Biochemist: How does an antibody grip a helical surface where small hydrophobic side chains sit among glutamines and charged groups? That is the problem posed by this XRE family transcriptional regulator from the Terrabacteria group.

The target sequence is MARISSPASEHIGARITAVRKSQHMTVDQLGVASRIDSSNIRSYESGRALMSLPSLVRIAEALGVEAGQLLDGVTSQMFGR

The starting Fv is VH: QVQLVQSGAEVKKPGSSVKVSCKASGGTLLDYAVSWVRQAPGQGLEWMGGIIRLLDATNYAQKFQGRVTITADESTSTAYMELSSLRSEDTAVYYCARSDSRYQLGSLEYWGRGTLVTVSS VL: DIQMTQSPSTLSASVGDRVTITCRASEGYNKLLAWYQQKPGKAPKLLIYKTSSLQSGVPSRFSGSRSGTEFTLTISSLQPDDFATYYCQQSGFSSVTFGGGTKVEIK

Folding the sequences together gives this model.
């Protein structure tokens, strides 16, 4: 059963999806480039799971962006409920 | 140090095709993205396309879509660019360049010396 | 598609001058940028990658910076070896775009 972990995970996931699609990169290609299983990439993009900081950095590098761009608009309240 | 070696200059007639090769000393070219960039006399740099072998991705600039084919031969660690239906405006120096990136087109860290292709009647 | 507008197209300067070359990305661009130097008859040479990182072997008088969609290459004190044409470049997974170039000429 999928679980929405926080508004933060939904926000970060949506930004990853938007950047990946703007480059016409598939989930599988992102998985190879980031060295993360495609199933985990799908979970991060959907917001069902929140990645670790190392995974966030690897995803940002694979997308060719700064990690901070994936966090744009994230606030501490988006983690706390 | 990495050097990119390209095939020699060519003189071609309009309507024909040209295929330029690119190979790295040391055999690591295809572990990185490879781009093809041309420069007409007195003009700026123009990206034609690139290949990211590790992702099985080949991309072309829209201007060249349908006329350019970029391939790689893993057994010889050689990249190729073929341009078809040549016209006089295709007279240029054609560069291959290796990216600093394995998974993005990236910054072009190493460049070949260029291959002059002259298209004349 | 991202367009890169590079300015000026030509710049006259003397040895010792501070030189500034600008590339402006079309709307929405927030990716990293590279700068190249090219001398006549030679392939381009990478100077700056990731907007501000100096390539190995490039003199420290070269620097790169960014403000919004505007990217700047600066040569703090122009040397005789620096008379050349300079190009900016953006890239991603699917495409690369070069600026139109800036020729730096001796005054």
């Amino acid at each position: 059963m999928a679980r929405i972990s926080s508004p933060a995970s939904e926000h970060i996931g949506a930004r990853i999806t938007a950047v990946r699609k703007s480059q016409h990169m598939t989930v599988d290609q992102l998985g190879v480039a980031s060295r993360i299983d495609s199933s985990n990439i799908r979970s991060y993009e959907s917001g069902r799971a929140l990645m670790s900081l190392p995974s966030l950095v690897r995803i940002a590098e694979a997308l060719g962006v700064e990690a901070g761009q994936l966090l744009d608009g994230v606030t501490s309240q988006m983690f706390g409920r | 140090q990495v050097q990119l070696v390209q095939s020699g200059a060519e003189v071609k007639k309009p309507g024909s095709s040209v295929k330029v090769s690119c190979k790295a000393s040391g055999g690591t070219l295809l572990d990185y993205a490879v781009s093809w960039v041309r420069q007409a006399p007195g003009q700026g740099l123009e990206w034609m396309g690139g290949i990211i072998r590790l992702l099985d991705a080949t991309n072309y600039a829209q201007k060249f879509q349908g006329r350019v084919t970029i391939t790689a031969d893993e057994s010889t660690s050689t990249a190729y660019m073929e341009l078809s239906s040549l016209r006089s405006e295709d007279t240029a120096v054609y560069y291959c360049a290796r990216s600093d990136s394995r998974y993005q087109l990236g910054s072009l860290e190493y460049w070949g010396r260029g291959t002059l292709v002259t298209v004349s009647s | 598609d991202i367009q890169m507008t590079q300015s000026p197209s030509t710049l006259s300067a003397s040895v010792g001058d501070r030189v500034t070359i600008t590339c402006r990305a079309s709307e929405g661009y927030n990716k990293l940028l590279a700068w190249y130097q090219q001398k006549p008859g030679k392939a381009p040479k990478l100077l700056i990658y990731k907007t501000s990182s100096l390539q190995s072997g490039v003199p420290s008088r070269f620097s790169g910076s960014r403000s919004g969609t505007e990217f700047t290459l600066t040569i703090s004190s122009l040397q005789p070896d620096d008379f050349a044409t300079y190009y900016c470049q953006q890239s991603g997974f699917s495409s690369v775009t070069f600026g139109g170039g800036t020729k730096v000429e001796i005054k």

Structural biologist: All structures and effects here come from computation, not experiment. Numbering runs sequentially along each chain. Antibody residues are marked heavy or light, and unmarked ones are the target's. Initially, heavy Leu55 lies against Gln29, Val32 and Ala33, heavy Gln104 hydrogen-bonds to Gln23 and the Ala62 backbone, and light Phe93 covers Gln23, His24, Met25 and Gln29.

Biochemist: What does light Asn30→Arg + light Lys31→Phe do in CDR-L1?

Structural biologist: It is expected to help, and becomes the working design. The old residues only grazed Gln69 and Val65. Now the arginine rests against Gln23, the phenylalanine brushes Gly64 and Gln69, and light Arg66 gains a salt bridge to Glu66. The loop may sit better, though neither mutation can take sole credit.

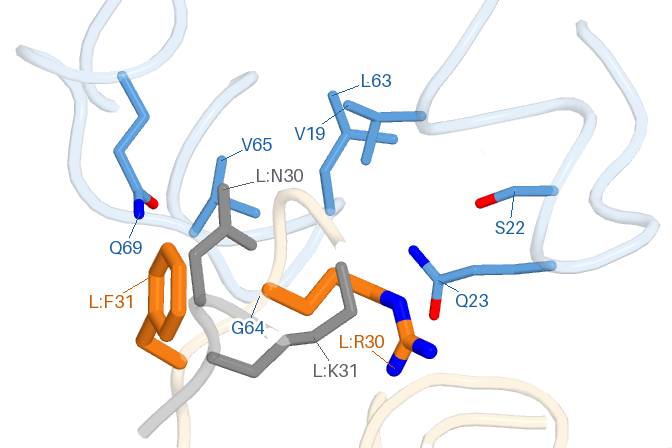
Light Asn30→Arg + light Lys31→Phe near Gln23, Gly64 and Gln69, with old side chains gray, new ones orange and target residues blue. Dashes in these pictures mark polar contacts in a single prediction; the text counts only contacts that most of the models share.

Biochemist: And light Tyr29→Arg, next door?

Structural biologist: Predicted affinity falls, so tyrosine stays. Its ring lay against Arg15 and Val19, whereas arginine only skims Ser22, Gln23, Val65 and Gln69. A positive charge probably suits that partly greasy, partly cationic patch poorly.

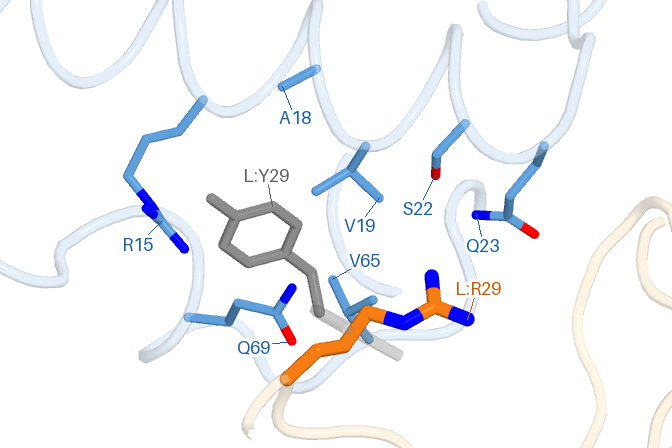
Light Tyr29→Arg with Arg15, Val19 and Gln23.

Biochemist: What about heavy Leu55→Asn + light Arg30→Thr + light Ser94→Gln?

Structural biologist: The modelled interface deteriorates sharply, and we discard the set. The leucine touched Val32 and the other two touched Gln23. The variant has no reliable docked structure, so its new contacts are unknown.

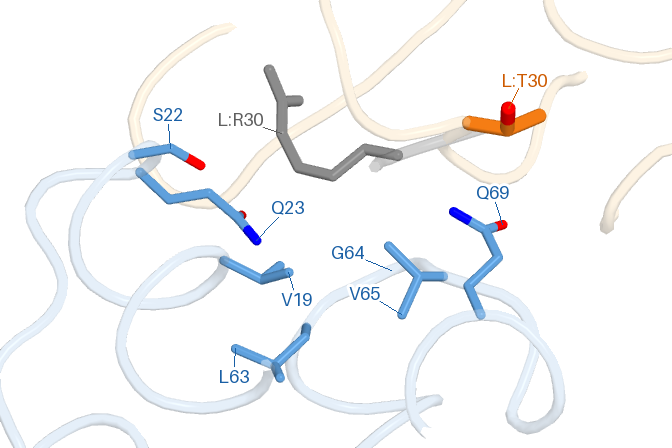
Light Arg30→Thr with Gln23 and Gln69.

Biochemist: Suppose the step is light Leu32→Val + light Phe93→Tyr.

Structural biologist: That is expected to hurt badly, and is dropped. The leucine leaned on Gly64, while the CDR-L3 phenylalanine covered Gln23, Met25 and Gln29. Both mutations look conservative, yet no trustworthy placement emerges to explain the loss.

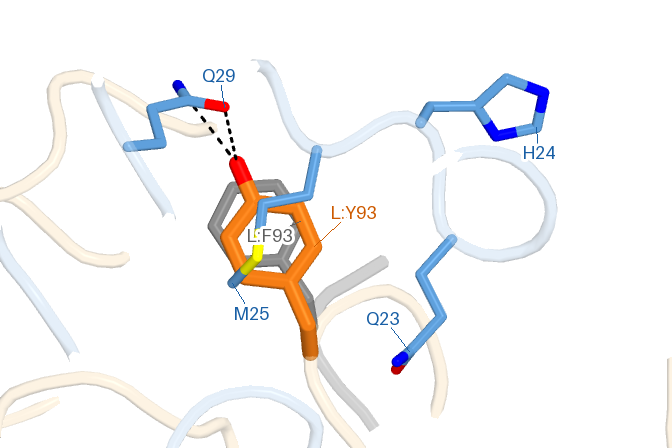
Light Phe93→Tyr with Gln23, His24, Met25 and Gln29.

Biochemist: How about heavy Glu109→Gln + light Ser91→Gly, in the CDR3 loops?

Structural biologist: Predicted affinity rises, and both are kept. Neither position consistently touches the target before or after, but light Tyr29 and light Arg30 gain packing against Gln69. Removing a charge or loosening a loop may act indirectly.

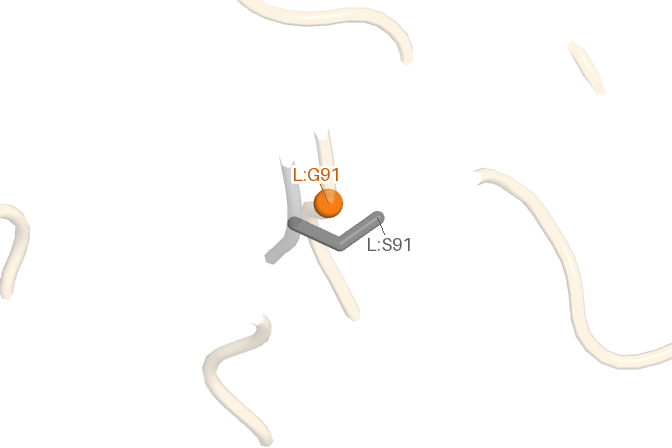
Light Ser91→Gly, with no target residue close enough to draw.

Biochemist: What follows from heavy Leu55→Ile + light Leu32→Val?

Structural biologist: We expect a much weaker binder, so both leucines stay. In CDR-H2, isoleucine keeps Val32 but loses Ala33 and Gln29, including a backbone hydrogen bond. The valine keeps its backbone bond to Gly64 but no longer packs there or on Val65. Branching near the backbone may fit poorly, however similar the hydrophobicity.

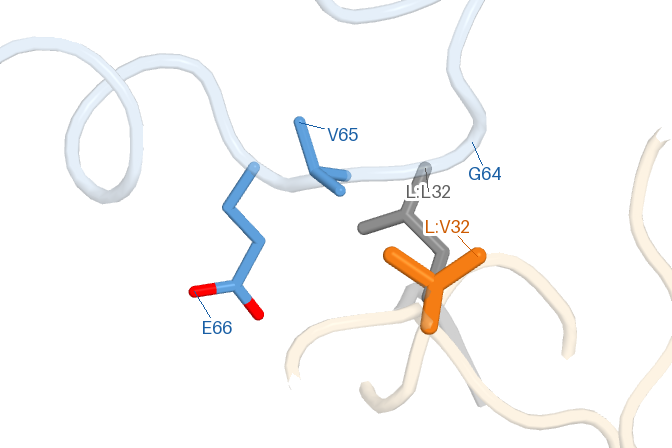
Light Leu32→Val with Gly64, Val65 and Glu66.

Biochemist: Take light Tyr29→Phe + light Leu32→Glu + light Gly92→Ser.

Structural biologist: The modelled interface improves, giving a new working design. The ring trades Gln69 for Ala18 while keeping Val19, which light Phe31 now reaches too. Serine settles against Gln23, which glycine only grazed. The glutamate largely lets go of Gly64 and Val65, and two salt bridges disappear, so better packing elsewhere presumably outweighs those losses.

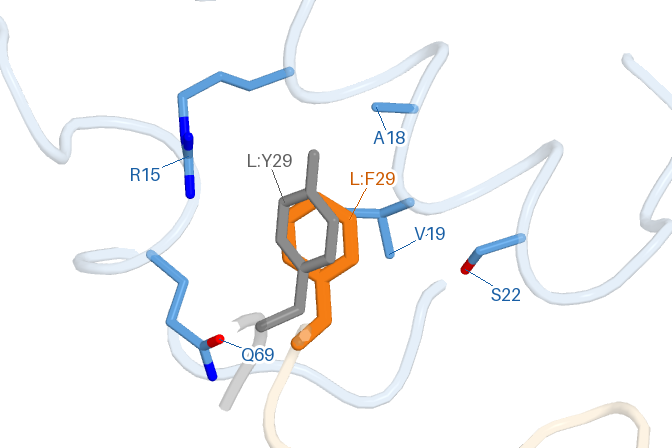
Light Tyr29→Phe with Ala18, Val19 and Gln69.

Biochemist: And light Ser92→Gly + light Ser94→Thr?

Structural biologist: Predicted affinity falls steeply, and the serines remain. Both packed against Gln23. Glycine nearly loses that contact, while threonine keeps it and adds His24. An extra contact is no guarantee of a better fit.

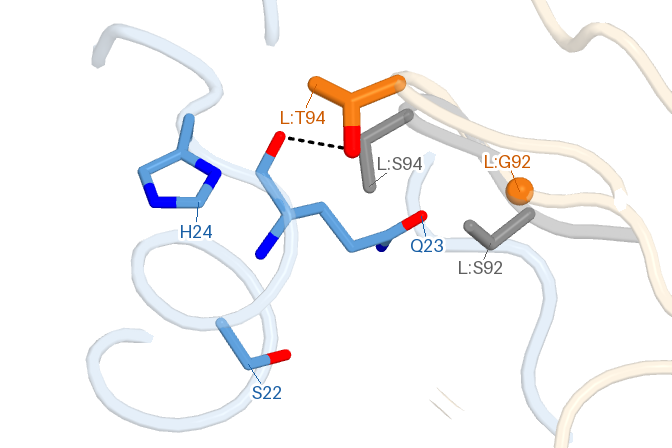
Light Ser92→Gly + light Ser94→Thr with Ser22, Gln23 and His24.

Biochemist: What happens with heavy Leu55→Asn + heavy Ala57→Leu?

Structural biologist: The pair is expected to hurt greatly, and is set aside. The alanine only brushed Gln29, but the leucine covered Gln29, Val32 and Ala33. No dependable pose results, though a polar amide plausibly suits that hydrophobic patch poorly.

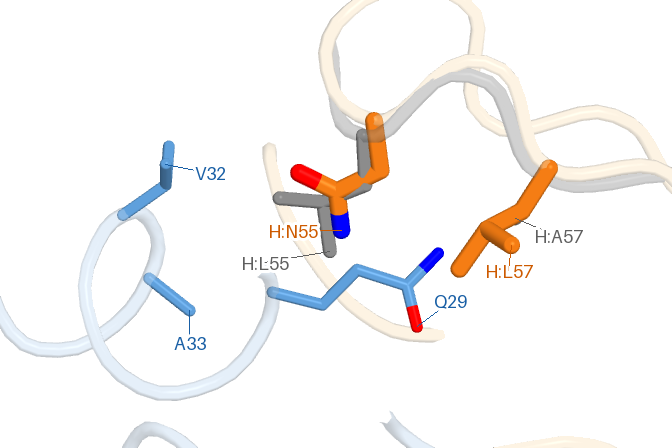
Heavy Leu55→Asn + heavy Ala57→Leu laid onto the earlier design's pose, with Gln29, Val32 and Ala33.

Biochemist: Consider heavy Leu54→Asn + heavy Asp56→Gly + light Ser53→Thr.

Structural biologist: That is expected to be a weaker binder, so we leave it. Asparagine skims Val32 as leucine did, glycine loses the aspartate's faint touch on Gln29, and the CDR-L2 position makes no lasting contact either way. These contacts explain little.

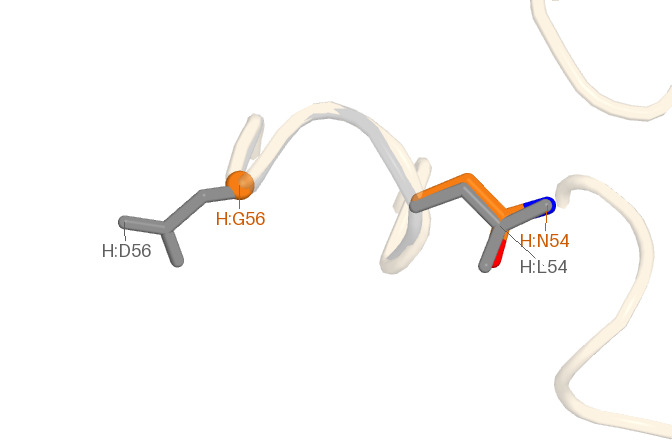
Heavy Leu54→Asn + heavy Asp56→Gly, with no target residue close enough to draw.

Biochemist: How does heavy Leu55→Tyr + heavy Ala57→Val + light Ser92→Asn fare?

Structural biologist: The modelled interface deteriorates severely, and nothing is kept. Tyrosine hydrogen-bonds to the Gln29 backbone and retains Val32, but loses Ala33. Valine still grazes Gln29, and asparagine still meets Gln23. The ring may be too bulky, though it is not tested alone.

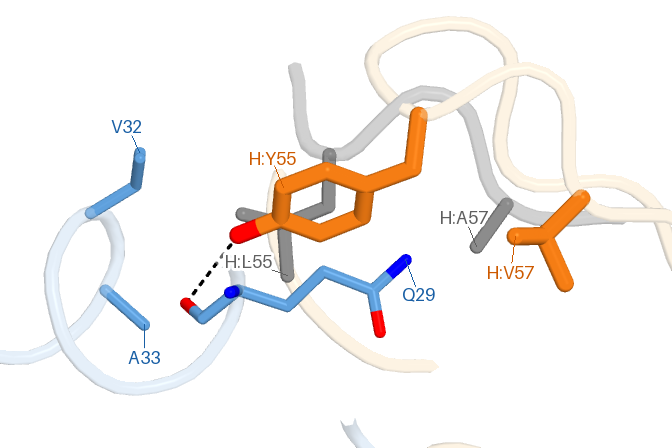
Heavy Leu55→Tyr + heavy Ala57→Val with Gln29, Val32 and Ala33.

Biochemist: And light Phe29→Tyr + light Ser92→Tyr?

Structural biologist: Predicted affinity drops a long way, so neither stays. The first ring leaves Ala18 and Val19, and the second meets Gly64 instead of Gln23. Light Arg30 ends up near Arg15 and light Glu32 near Glu66, suggesting a shifted fit that brings like charges together.

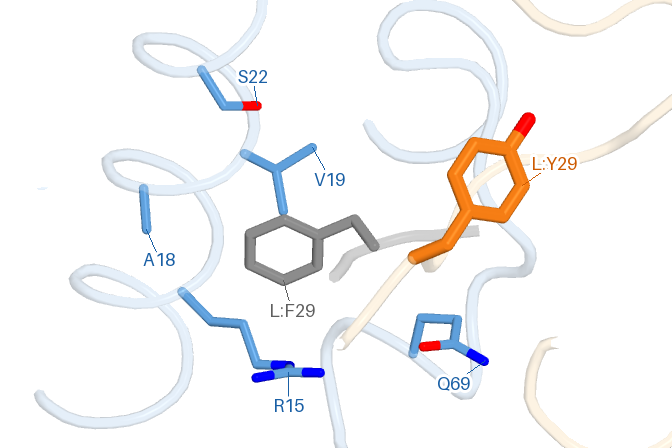
Light Phe29→Tyr with Arg15, Ala18 and Val19.

Biochemist: What of light Phe29→Met + light Ser92→Gly + light Phe93→Tyr?

Structural biologist: We expect a far weaker binder and pass it over. Methionine keeps Val19 but swaps Ala18 for Val65 and Gln69, glycine loosens on Gln23, and light Phe31 loses Val19. Tyrosine adds a hydrogen bond to Gln29, apparently too little to compensate.

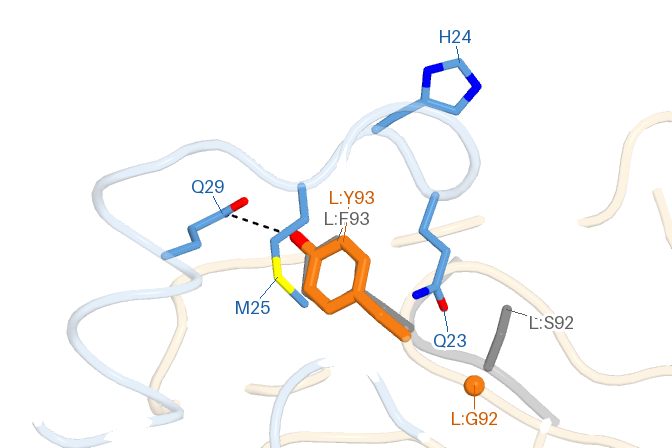
Light Ser92→Gly + light Phe93→Tyr with Gln23, Met25 and Gln29.

Biochemist: Then light Arg30→Pro + light Phe31→Lys + light Ser92→Gly?

Structural biologist: It is expected to hurt heavily, and is rejected. Proline keeps the backbone hydrogen bond to Gln69 without arginine's packing. The phenylalanine spanned Val19, Gln23, Gly64 and Val65, but lysine, like the glycine, only skims Gln23. Losing that nonpolar cover is a likely contributor.

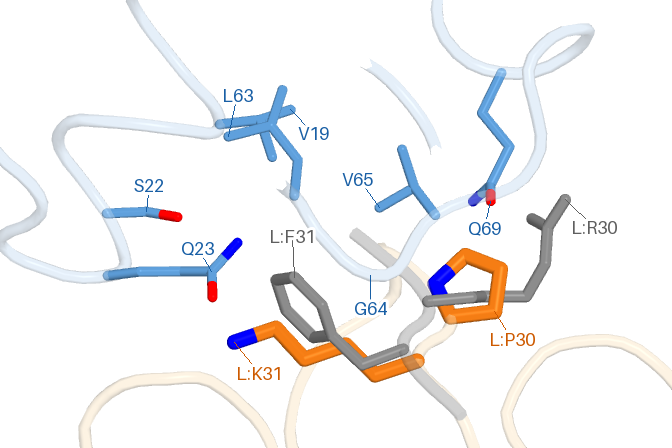
Light Arg30→Pro + light Phe31→Lys with Val19, Gln23, Val65 and Gln69.

Biochemist: What does light Phe29→Leu do by itself?

Structural biologist: Predicted affinity falls, so phenylalanine remains. Leucine holds Val19 but misses Ala18, and light Phe31 slips off Val19. The ring's reach and shape seem to matter beyond hydrophobicity.

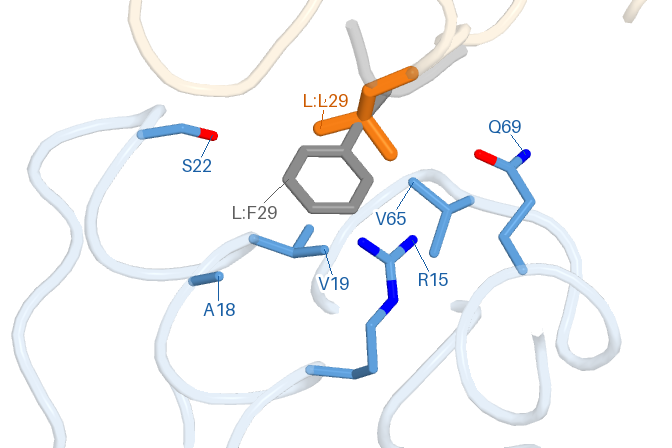
Light Phe29→Leu with Ala18 and Val19.

Biochemist: And heavy Asp56→Gly + heavy Gln104→Asn?

Structural biologist: The modelled interface deteriorates, and the working design stands. Glycine again loses the touch on Gln29. In CDR-H3, glutamine bonded to the Ala62 backbone and packed against Gly64, whereas asparagine only brushes them. Being one methylene shorter, it probably cannot reach.

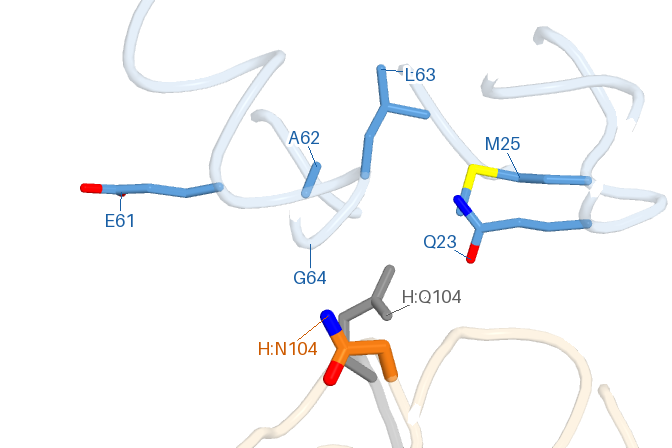
Heavy Gln104→Asn with Glu61, Ala62 and Gly64.

Biochemist: What about light Leu33→Phe?

Structural biologist: It is expected to help, and is carried forward. Neither side chain makes steady contact with the target, so contacts offer no explanation. The ring might support CDR-L1 from within.

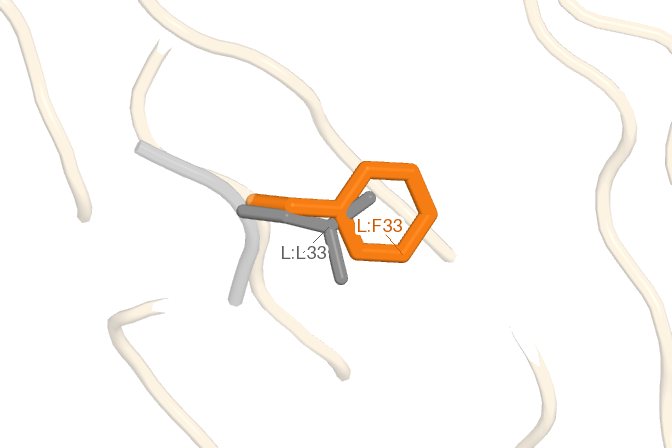
Light Leu33→Phe, with no target residue close enough to draw.

Biochemist: And heavy Leu54→Asn + light Ser53→Thr + light Ser95→Gly?

Structural biologist: Predicted affinity is essentially unchanged, so we do not adopt them. Asparagine grazes Val32 as leucine did, and the other positions stay clear of the target. This hints that heavy Asp56→Gly caused the earlier loss alongside the first two mutations, though the backgrounds differ.

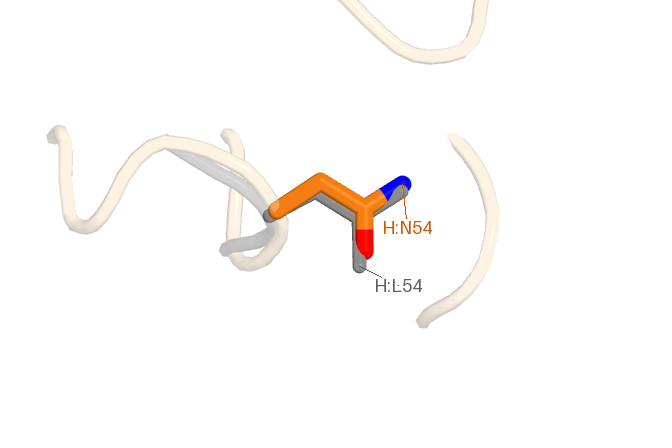
Heavy Leu54→Asn, with no target residue close enough to draw.

Biochemist: Which design is best overall?

Structural biologist: The working design that gained light Phe33. It also carries heavy Gln109 and light Phe29, Arg30, Phe31, Glu32, Gly91 and Ser92. It is confidently modelled and expected to be a much stronger binder than the start.

Its sequence is VH: QVQLVQSGAEVKKPGSSVKVSCKASGGTLLDYAVSWVRQAPGQGLEWMGGIIRLLDATNYAQKFQGRVTITADESTSTAYMELSSLRSEDTAVYYCARSDSRYQLGSLQYWGRGTLVTVSS VL: DIQMTQSPSTLSASVGDRVTITCRASEGFRFEFAWYQQKPGKAPKLLIYKTSSLQSGVPSRFSGSRSGTEFTLTISSLQPDDFATYYCQQGSFSSVTFGGGTKVEIK

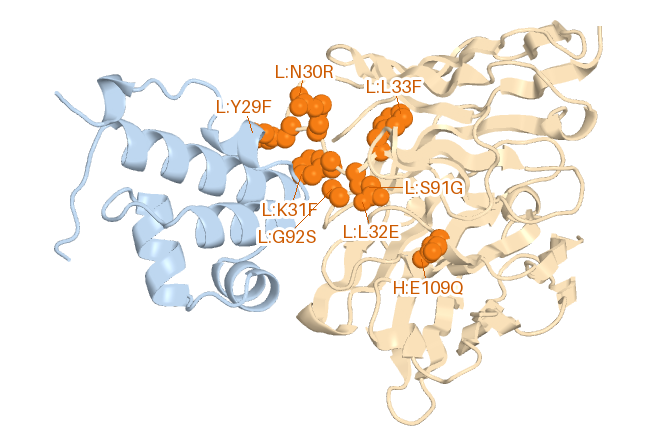
The final complex, with the target pale blue, the antibody pale orange and side chains differing from the start as orange spheres.

Biochemist: So what does this target want?

Structural biologist: The predictions favor aromatic cover, with light Phe29 on Ala18 and Val19, light Phe31 across Val19, Gln23 and Val65, and light Phe93 over Gln23, His24 and Met25. They favor small serines at light 92 and 94 against Gln23, and light Arg30 along Gln69. Heavy Leu55, joined by heavy Tyr103 at Ala33, suits the Val32 patch, while heavy Gln104 has the length to bond to the Ala62 and Leu63 backbone.

They disfavor arginine or leucine at light 29. With less certainty, since these mutations come in groups, they argue against replacing heavy Leu55 or light Ser92, shortening heavy Gln104, and putting lysine at light 31, valine at light 32 or tyrosine at light 93.